The starting design is an antibody Fv set against a bacterial nucleotidyltransferase domain-containing protein. All structures and binding outcomes here come from computation rather than measurement.

Target: MVHRIVERFGPEKIILFGSHARGDAGPDSDVDLLVVMPVTGSKRDKMVEIGVALHDIPLPKDIIVTTPEDFEWRKEIVGTIERSAVQEGKVLYARTEYGAIHAPRSRVRAHSPSAA

Starting design: VH: EVQLQQSGPELVQPGASVKISCKTSGYTFTRYAIHWVKQSHGKSLEWIGGIWFDNGRASYKQSFKDKATLTVDKSSSTAYMELNSLTSEDSAVYYCATTLFAYWGQGTLVTVSA VL: DILLTQSPAILSVSPGERVSFSCRASQSVEDGLHWFQQRINGSPRLLIEYAFKLISGIPSRFSGSGSGTDFTLTINSVESEDIADYYCQQLWELPLTFGSGTKLEIK

Co-folded model of the target and the binder:
Amino acid sequence: MVHRIVERFGPEKIILFGSHARGDAGPDSDVDLLVVMPVTGSKRDKMVEIGVALHDIPLPKDIIVTTPEDFEWRKEIVGTIERSAVQEGKVLYARTEYGAIHAPRSRVRAHSPSAA
Amino acid sequence: EVQLQQSGPELVQPGASVKISCKTSGYTFTRYAIHWVKQSHGKSLEWIGGIWFDNGRASYKQSFKDKATLTVDKSSSTAYMELNSLTSEDSAVYYCATTLFAYWGQGTLVTVSA
Amino acid sequence: DILLTQSPAILSVSPGERVSFSCRASQSVEDGLHWFQQRINGSPRLLIEYAFKLISGIPSRFSGSGSGTDFTLTINSVESEDIADYYCQQLWELPLTFGSGTKLEIK
């Protein structure tokens, strides 16, 4: 699933969220994916394109597309999908990390205690 | 379907440089990466680094920063790795692979004559 | 750097047996672990992405399990075509790293 999205759409980031990220998914639970990617047209059309590309996977899926710009400010807003994905999600892909899902802590953070 | 075709085997002298190519096909966009992996005889796989096709940004394992140089040519859909100052320790099979390692080239044997 | 330790180095089994390959990470990689098969003179072939997700086209006798630091690749009923080296790879953080491999031999 993840490699297909990456190979066909070239996203910036893919985040699993919802019950599958928490590890309490039931048999009827959707696989909730937030796909962070550039979109030059409709986000809805892009969500449909990705859904079609995954149509043969026999799992219920909920694909949400956000742009990198929208992701950066919406992840700070209570009630958004972007914030829920950051708080409870599992990163499955990050372009800035060449496919690694975790960035090591910066040394700036080790001696700069302020939030940011 | 994505395919990676690497250049043929190289027999080189110590101290020389070699440039290995990895031609990609099957992509309709440029937002993908090519990784390079070393496999010495009887040894495990070792990640050298990766490069983004669309912007040429590369990342290297620290031990390869002075050994390997990664480049891309978007017009020919080809990634390159140059290995400099070759020693017998550099004799290996070198692979290119896609962003999440779902597709691999066939490998390029580099032999540095002792 | 995250060290991946594969054990044992060699597995020798009879056709039809169930076999398991172990991979242990020096720190948690969550589900960021892939499994590869490499036959003699071949390129690595991705079998399992993200610990347990079988790649399309890979036989269903292959499965993956584990999370965090301890991971297992299993072949339910070994076939002669499964003679190969098997590697794990972590995609948790850079530099990306591979395990030392386990060689599967058929008696």
């Amino acid at each position: 699933m993840v490699h297909r999205i990456v190979e066909r759409f070239g996203p910036e980031k893919i985040i699993l969220f919802g019950s599958h990220a928490r590890g309490d998914a039931g048999p009827d639970s959707d696989v909730d994916l937030l796909v962070v990617m550039p979109v030059t047209g409709s986000k809805r059309d892009k969500m449909v394109e990705i859904g079609v590309a995954l149509h043969d996977i026999p799992l219920p899926k909920d694909i949400i597309v956000t742009t990198p710009e929208d992701f950066e400010w919406r992840k700070e807003i209570v009630g958004t999908i972007e914030r829920s994905a950051v708080q409870e999600g599992k990163v499955l892909y990050a372009r800035t990390e060449y496919g690694a899902i975790h960035a090591p802590r910066s040394r700036v953070r080790a001696h700069s205690p302020s939030a940011a | 379907e994505v395919q990676l075709q690497q250049s043929g085997p190289e027999l080189v002298q110590p101290g020389a440089s070699v440039k290995i190519s990895c031609k990609t096909s099957g992509y309709t966009f440029t937002r993908y990466a090519i990784h390079w992996v070393k496999q010495s005889h009887g040894k495990s796989l070792e990640w050298i680094g990766g490069i983004w096709f669309d912007n040429g940004r590369a990342s290297y394992k620290q031990s390869f920063k002075d050994k390997a140089t990664l480049t891309v040519d978007k017009s020919s859909s080809t990634a390159y790795m140059e290995l400099n100052s070759l020693t017998s320790e550099d004799s290996a099979v070198y692979y290119c692979a896609t962003t999440l390692f779902a597709y691999w080239g066939q490998g390029t044997l580099v032999t540095v004559s002792a | 750097d995250i060290l991946l330790t594969q054990s044992p180095a060699i597995l020798s089994v009879s056709p039809g047996e169930r076999v398991s390959f172990s991979c242990r990470a020096s720190q948690s990689v969550e589900d960021g672990l892939h499994w590869f098969q490499q036959r003699i003179n071949g390129s690595p072939r991705l079998l399992i992405e993200y610990a347990f997700k079988l790649i399309s086209g890979i036989p269903s006798r292959f499965s993956g399990s584990g999370s965090g630091t301890d991971f297992t690749l299993t072949i339910n009923s070994v076939e002669s075509e499964d003679i190969a080296d098997y590697y794990c790879q972590q995609l948790w953080e850079l530099p990306l790293t591979f395990g030392s491999g386990t060689k599967l031999e058929i008696k």

Binder residues carry HC (heavy chain) or LC (light chain), and unprefixed residues are the target's. Numbering is sequential along each chain.

HC CDR-H1 and CDR-H3 lie along the target's N-terminal helix, while LC CDR-L2 sits near its start and the strand containing L92. HC CDR-H2 and LC CDR-L3 meet the loop from R95 to H102. Each mutant is compared with the parent, the best design so far.

What does LC L94->T do in CDR-L3?

Prediction: The mutant comes out behind. Leucine packs against Y98 and A100, whereas threonine only grazes A100. Backbone hydrogen bonds from HC R57 to Y98 and LC W92 to I101 also disappear, although LC S56 gains a bond to R4. The shorter, more polar side chain probably supports the target loop less well.

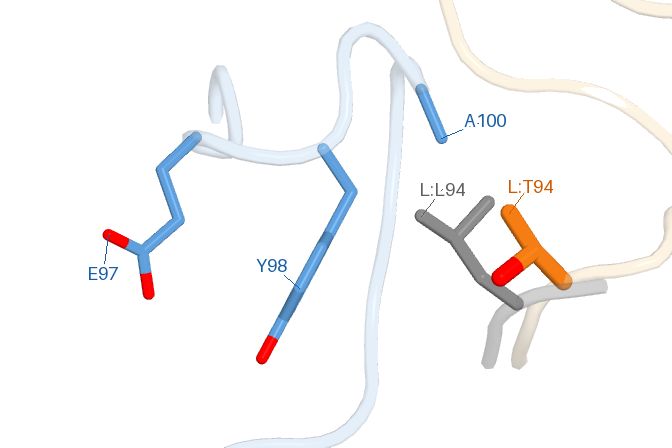
LC L94->T, with the old side chain in gray, the new one in orange, and target E97, Y98 and A100 in blue. Throughout, dashed lines are the polar contacts of just the one model drawn; the text follows the consensus of the predictions, so the two can differ.

How does HC F29->N fare in CDR-H1?

Prediction: It is expected to enhance affinity, and becomes the parent. Phenylalanine rests on E7 through G10, where the helix ends; asparagine instead hydrogen-bonds to the backbone of E7 and R8. Helix ends expose unpaired carbonyls, which may make an amide a better partner than a ring.

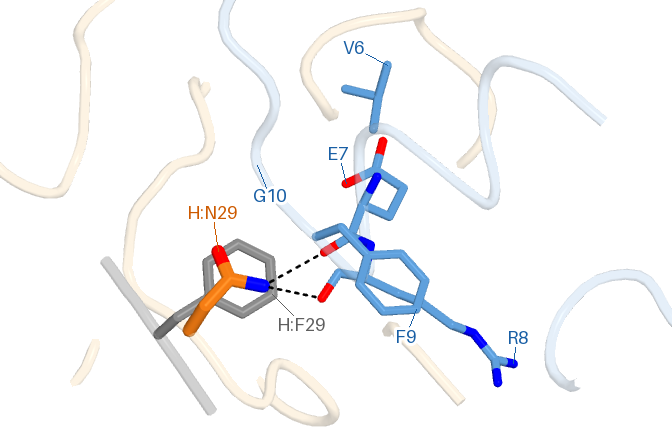
HC F29->N beside target V6 through G10.

What happens with LC L96->Y in CDR-L3?

Prediction: This mutant is predicted to bind more weakly. Leucine hardly reaches Y98 and A100. Tyrosine hydrogen-bonds to the backbone of G99 and A100, but the pose shifts. HC W52 and HC R57 find new partners, while HC N29 loses its bond to E7, and HC H35 and HC R57 lose contacts with Y98. Accommodating the ring seems to cost more than it returns.

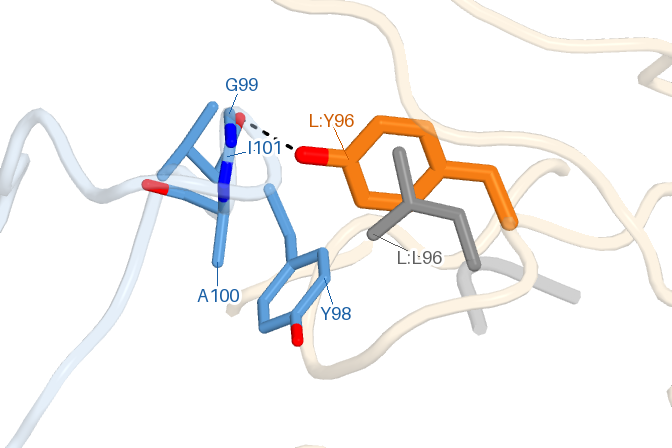
LC L96->Y with target Y98 through I101.

And HC R31->K, in CDR-H1?

Prediction: Lysine is inferior by the score. Arginine hydrogen-bonds to the G10 backbone, packs against G10 and P38, and forms a salt bridge with E12, despite the like charge of R95 nearby. Lysine keeps only the G10 packing, suggesting that the broad guanidinium group matters beyond its charge.

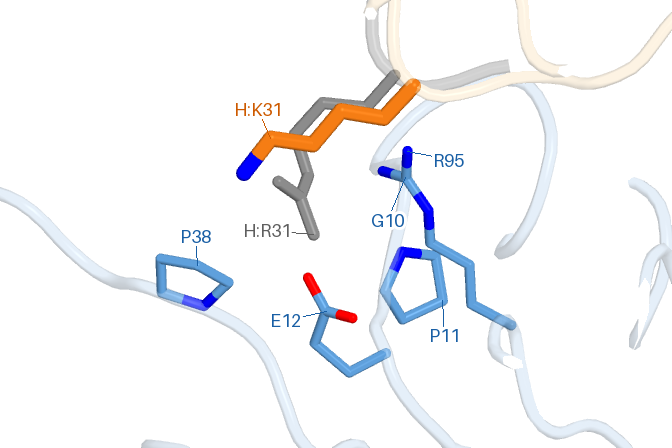
HC R31->K among target G10, P11, E12, P38 and R95.

What follows from HC D54->S in CDR-H2?

Prediction: A large reduction in affinity is expected. Aspartate forms a salt bridge with R95, which neutral serine cannot reproduce. The mutant has no reliable modelled pose, so its contacts cannot be read, but the charge pair is plausibly an anchor.

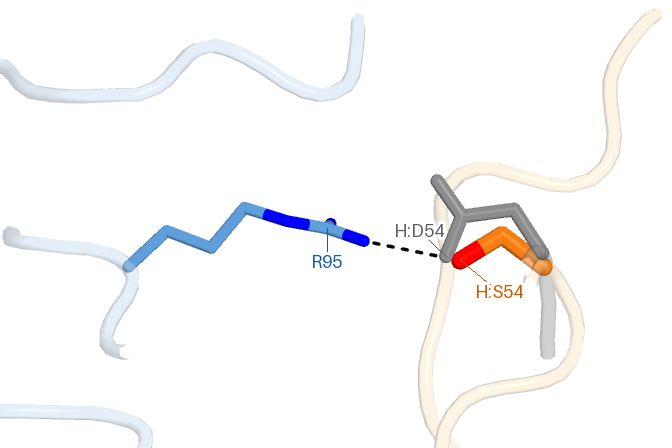
HC D54->S and target R95.

How does CDR-H3 respond to HC L100->G?

Prediction: The mutant comes out far behind. Leucine nestles among V2, H3, V6, Y93 and G99; glycine offers only a backbone hydrogen bond to E7. HC Y27 and HC N29 also lose contacts with E7. Removing the side chain probably leaves a largely hydrophobic pocket empty.

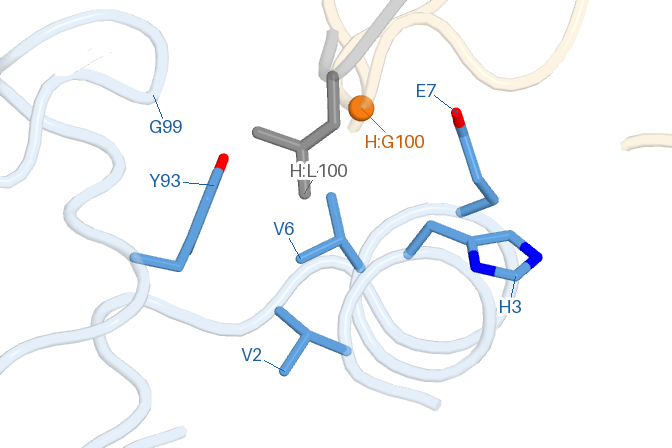
HC L100->G with target V2, H3, V6, E7, Y93 and G99.

What about HC L100->I?

Prediction: It is about level with the parent, so leucine stays. Isoleucine still packs against V2, H3 and Y93, though no longer V6 or G99. Taken with the glycine result, this suggests that hydrophobic bulk matters more here than exact branching.

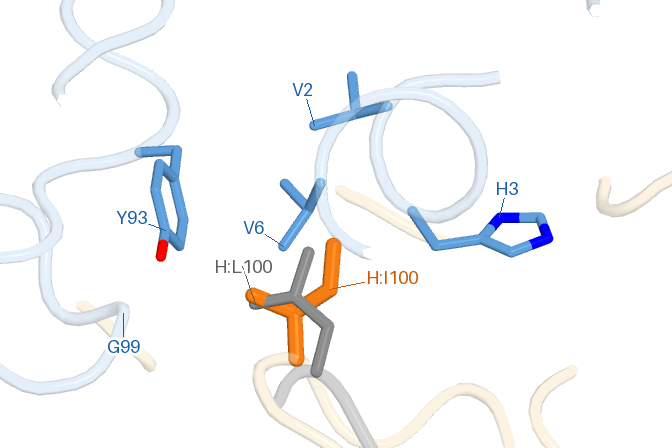
HC L100->I with target V2, H3, V6, Y93 and G99.

Where does LC K53->F, in CDR-L2, leave the design?

Prediction: It is predicted to bind more tightly, and the mutation is carried forward. Lysine merely brushes L92, while phenylalanine settles against M1, V31 and L59. Covering this nonpolar patch likely outweighs the packing lost between HC R31 and G10 and P38, and between LC L94 and Y98.

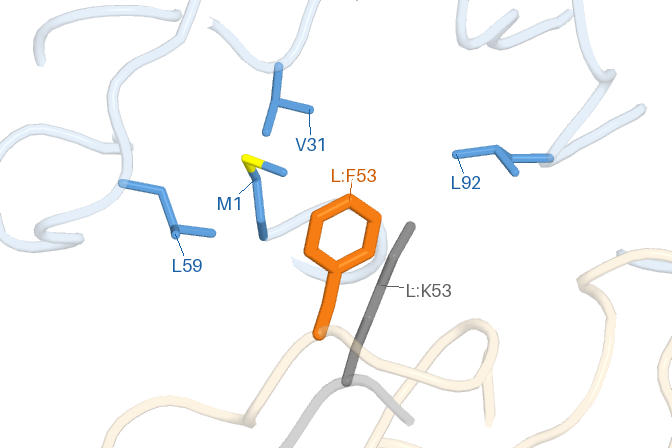
LC K53->F near target M1, V31, L59 and L92.

What is the effect of HC H35->N in CDR-H1?

Prediction: The score is essentially unchanged, and histidine is retained. Histidine packs against Y98, whereas asparagine makes no lasting target contact. HC R57 loses its bond to Y98, but LC L94 regains packing there and LC Y50 meets I101, which may compensate.

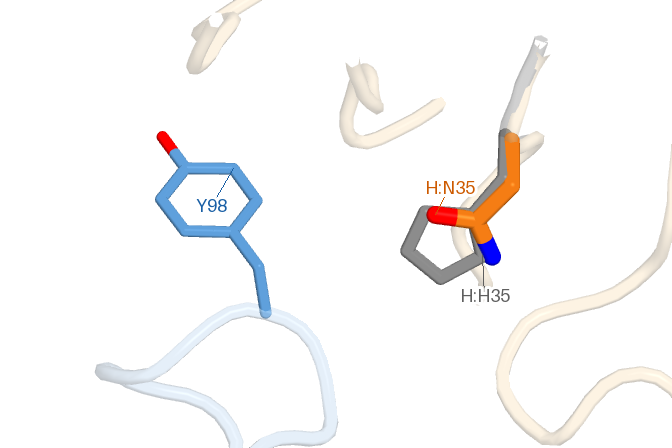
HC H35->N and target Y98.

Does HC A58->T in CDR-H2 change anything?

Prediction: Expected affinity is about the same, and the parent stands. Alanine scarcely meets Y98; with threonine, the position makes a backbone hydrogen bond to it. The contacts do not explain why that bond brings no gain.

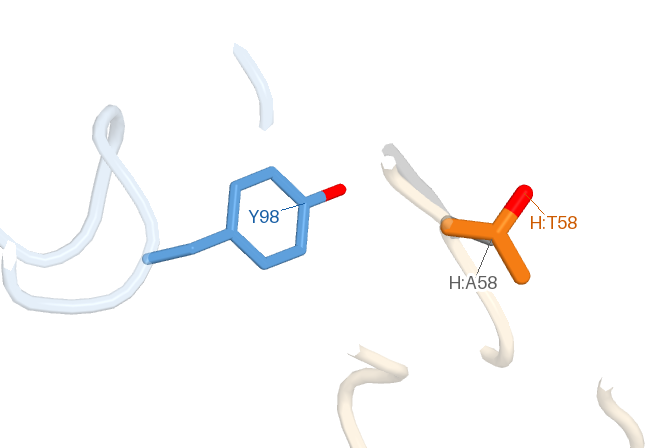
HC A58->T and target Y98.

How does LC Y50->R fare in CDR-L2?

Prediction: The mutation is expected to reduce affinity. Tyrosine packs against V2 and L92 and hydrogen-bonds to the L92 backbone. Arginine preserves both interactions with L92, but loses V2 and brings positive charge close to K90. Repulsion is a plausible cause, though contacts also rearrange in CDR-H1, where HC N29 loses its bond to E7.

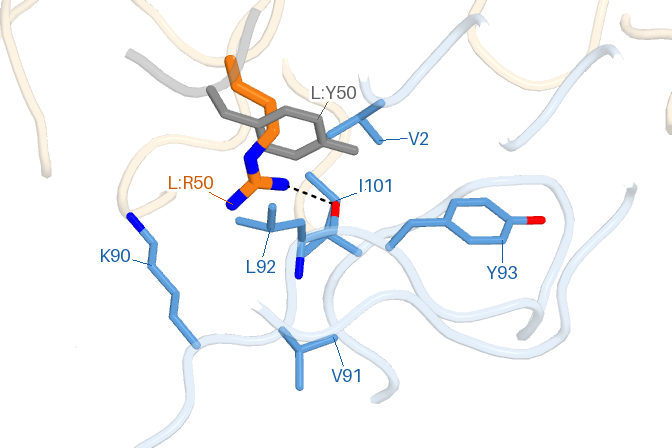
LC Y50->R with target V2, K90 through Y93, and I101.

What does LC D31->L do in CDR-L1?

Prediction: Leucine is superior by the score, giving a new parent. Aspartate packs against K90 and forms a salt bridge with it; leucine keeps only the packing, while HC L100 gains contact with G99. An exposed salt bridge can be worth little once the cost of shedding water is paid, so leucine may better suit the lysine's hydrocarbon stem.

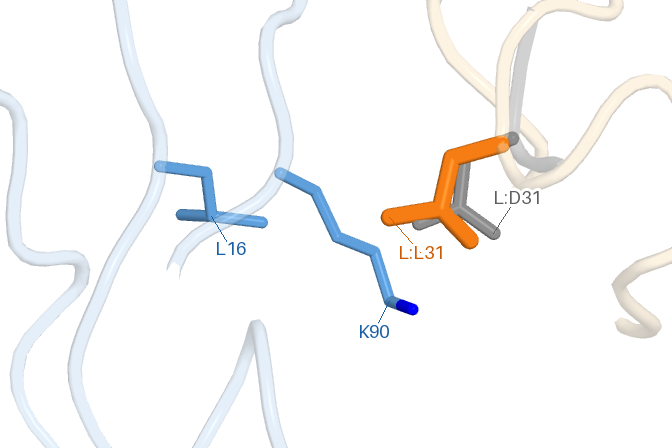
LC D31->L beside target L16 and K90.

And the framework mutation LC E49->I?

Prediction: Much weaker binding is predicted. Glutamate hydrogen-bonds to the backbone of M1, V2 and H3 and packs against V2. Isoleucine only skims H3, and LC F53 loses contact with M1. The carboxylate probably caps the free backbone NH groups at the start of the helix, which a hydrocarbon cannot do.

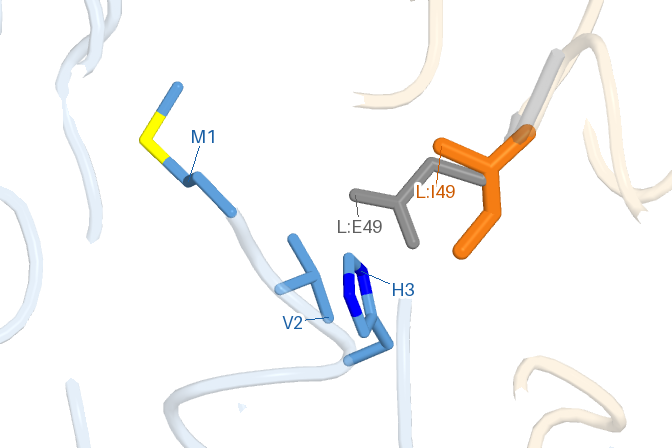
LC E49->I with target M1, V2 and H3.

What comes of HC I51->G in CDR-H2?

Prediction: The mutant is neither ahead nor behind, so isoleucine remains. Both residues make only glancing contact with Y98, and HC R57 loses its backbone bond there without evident cost. This side chain appears to contribute little to the interface.

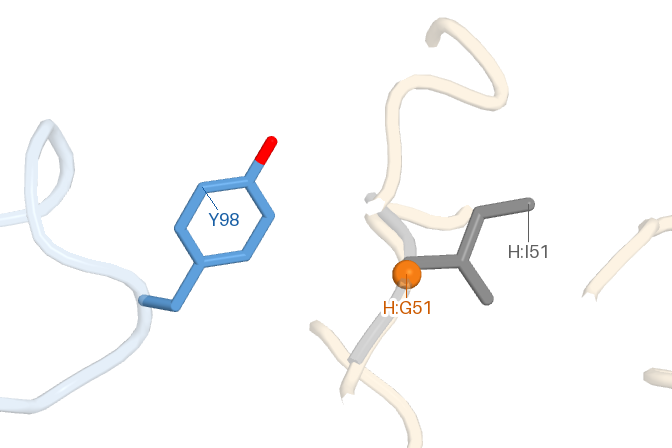
HC I51->G and target Y98.

How does LC Y50->M compare in CDR-L2?

Prediction: It roughly ties with the parent, which is kept. Methionine packs against L92 but gives up tyrosine's hydrogen bond and V2 contact; new contacts from LC S56 to R4 and LC L96 to A100 may offset this. Since arginine also loses V2 yet keeps the bond, its charge looks the likelier reason for its setback.

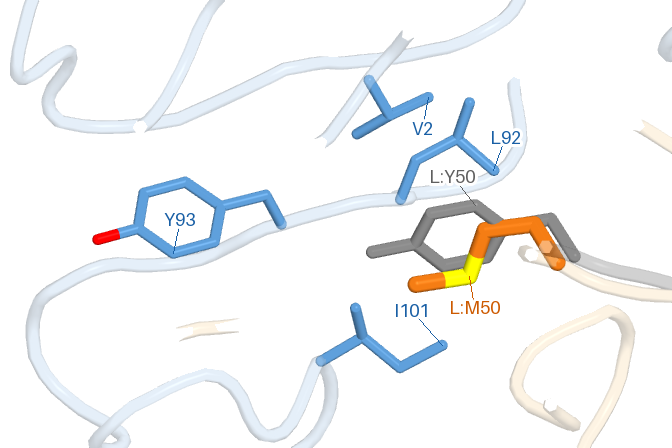
LC Y50->M with target V2, L92, Y93 and I101.

The best design overall carries HC F29->N + LC K53->F + LC D31->L. It comes out far ahead of the start in the prediction, with a confidently modelled interface.

Final design: VH: EVQLQQSGPELVQPGASVKISCKTSGYTNTRYAIHWVKQSHGKSLEWIGGIWFDNGRASYKQSFKDKATLTVDKSSSTAYMELNSLTSEDSAVYYCATTLFAYWGQGTLVTVSA VL: DILLTQSPAILSVSPGERVSFSCRASQSVELGLHWFQQRINGSPRLLIEYAFFLISGIPSRFSGSGSGTDFTLTINSVESEDIADYYCQQLWELPLTFGSGTKLEIK

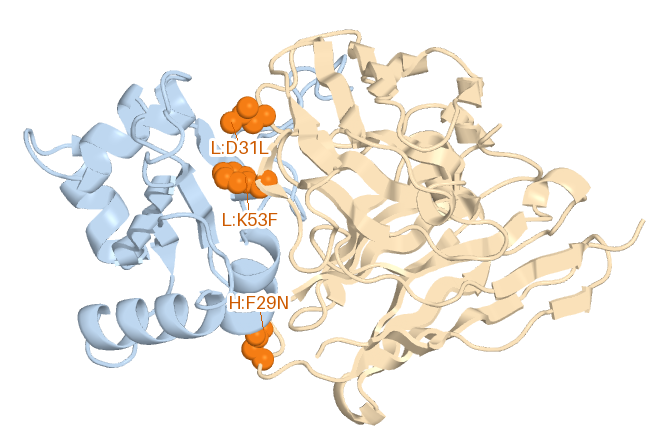
The final complex, with the target in pale blue, the binder in pale orange, and side chains that differ from the start as orange spheres.

What, then, does this target want? The predictions favor polar partners at both ends of its N-terminal helix: glutamate at LC 49 for the backbone of M1 through H3, and asparagine at HC 29 for that of E7 and R8. They favor aspartate at HC 54 opposite R95, and arginine over lysine at HC 31 beside G10 and E12.

Elsewhere they favor hydrophobic side chains: leucine or isoleucine at HC 100 against V2, H3 and Y93, phenylalanine at LC 53 against M1, V31 and L59, leucine at LC 31 along K90, and leucine at LC 94 beside Y98 and A100. LC 50 accepts tyrosine or methionine against L92, and HC 35, 51 and 58 tolerate the replacements tried.

The predictions argue most strongly against stripping the acid from LC 49 or HC 54, or the bulk from HC 100. They also discourage threonine at LC 94, positive charge at LC 50 near K90, and tyrosine at LC 96, where new hydrogen bonds come with a shifted pose.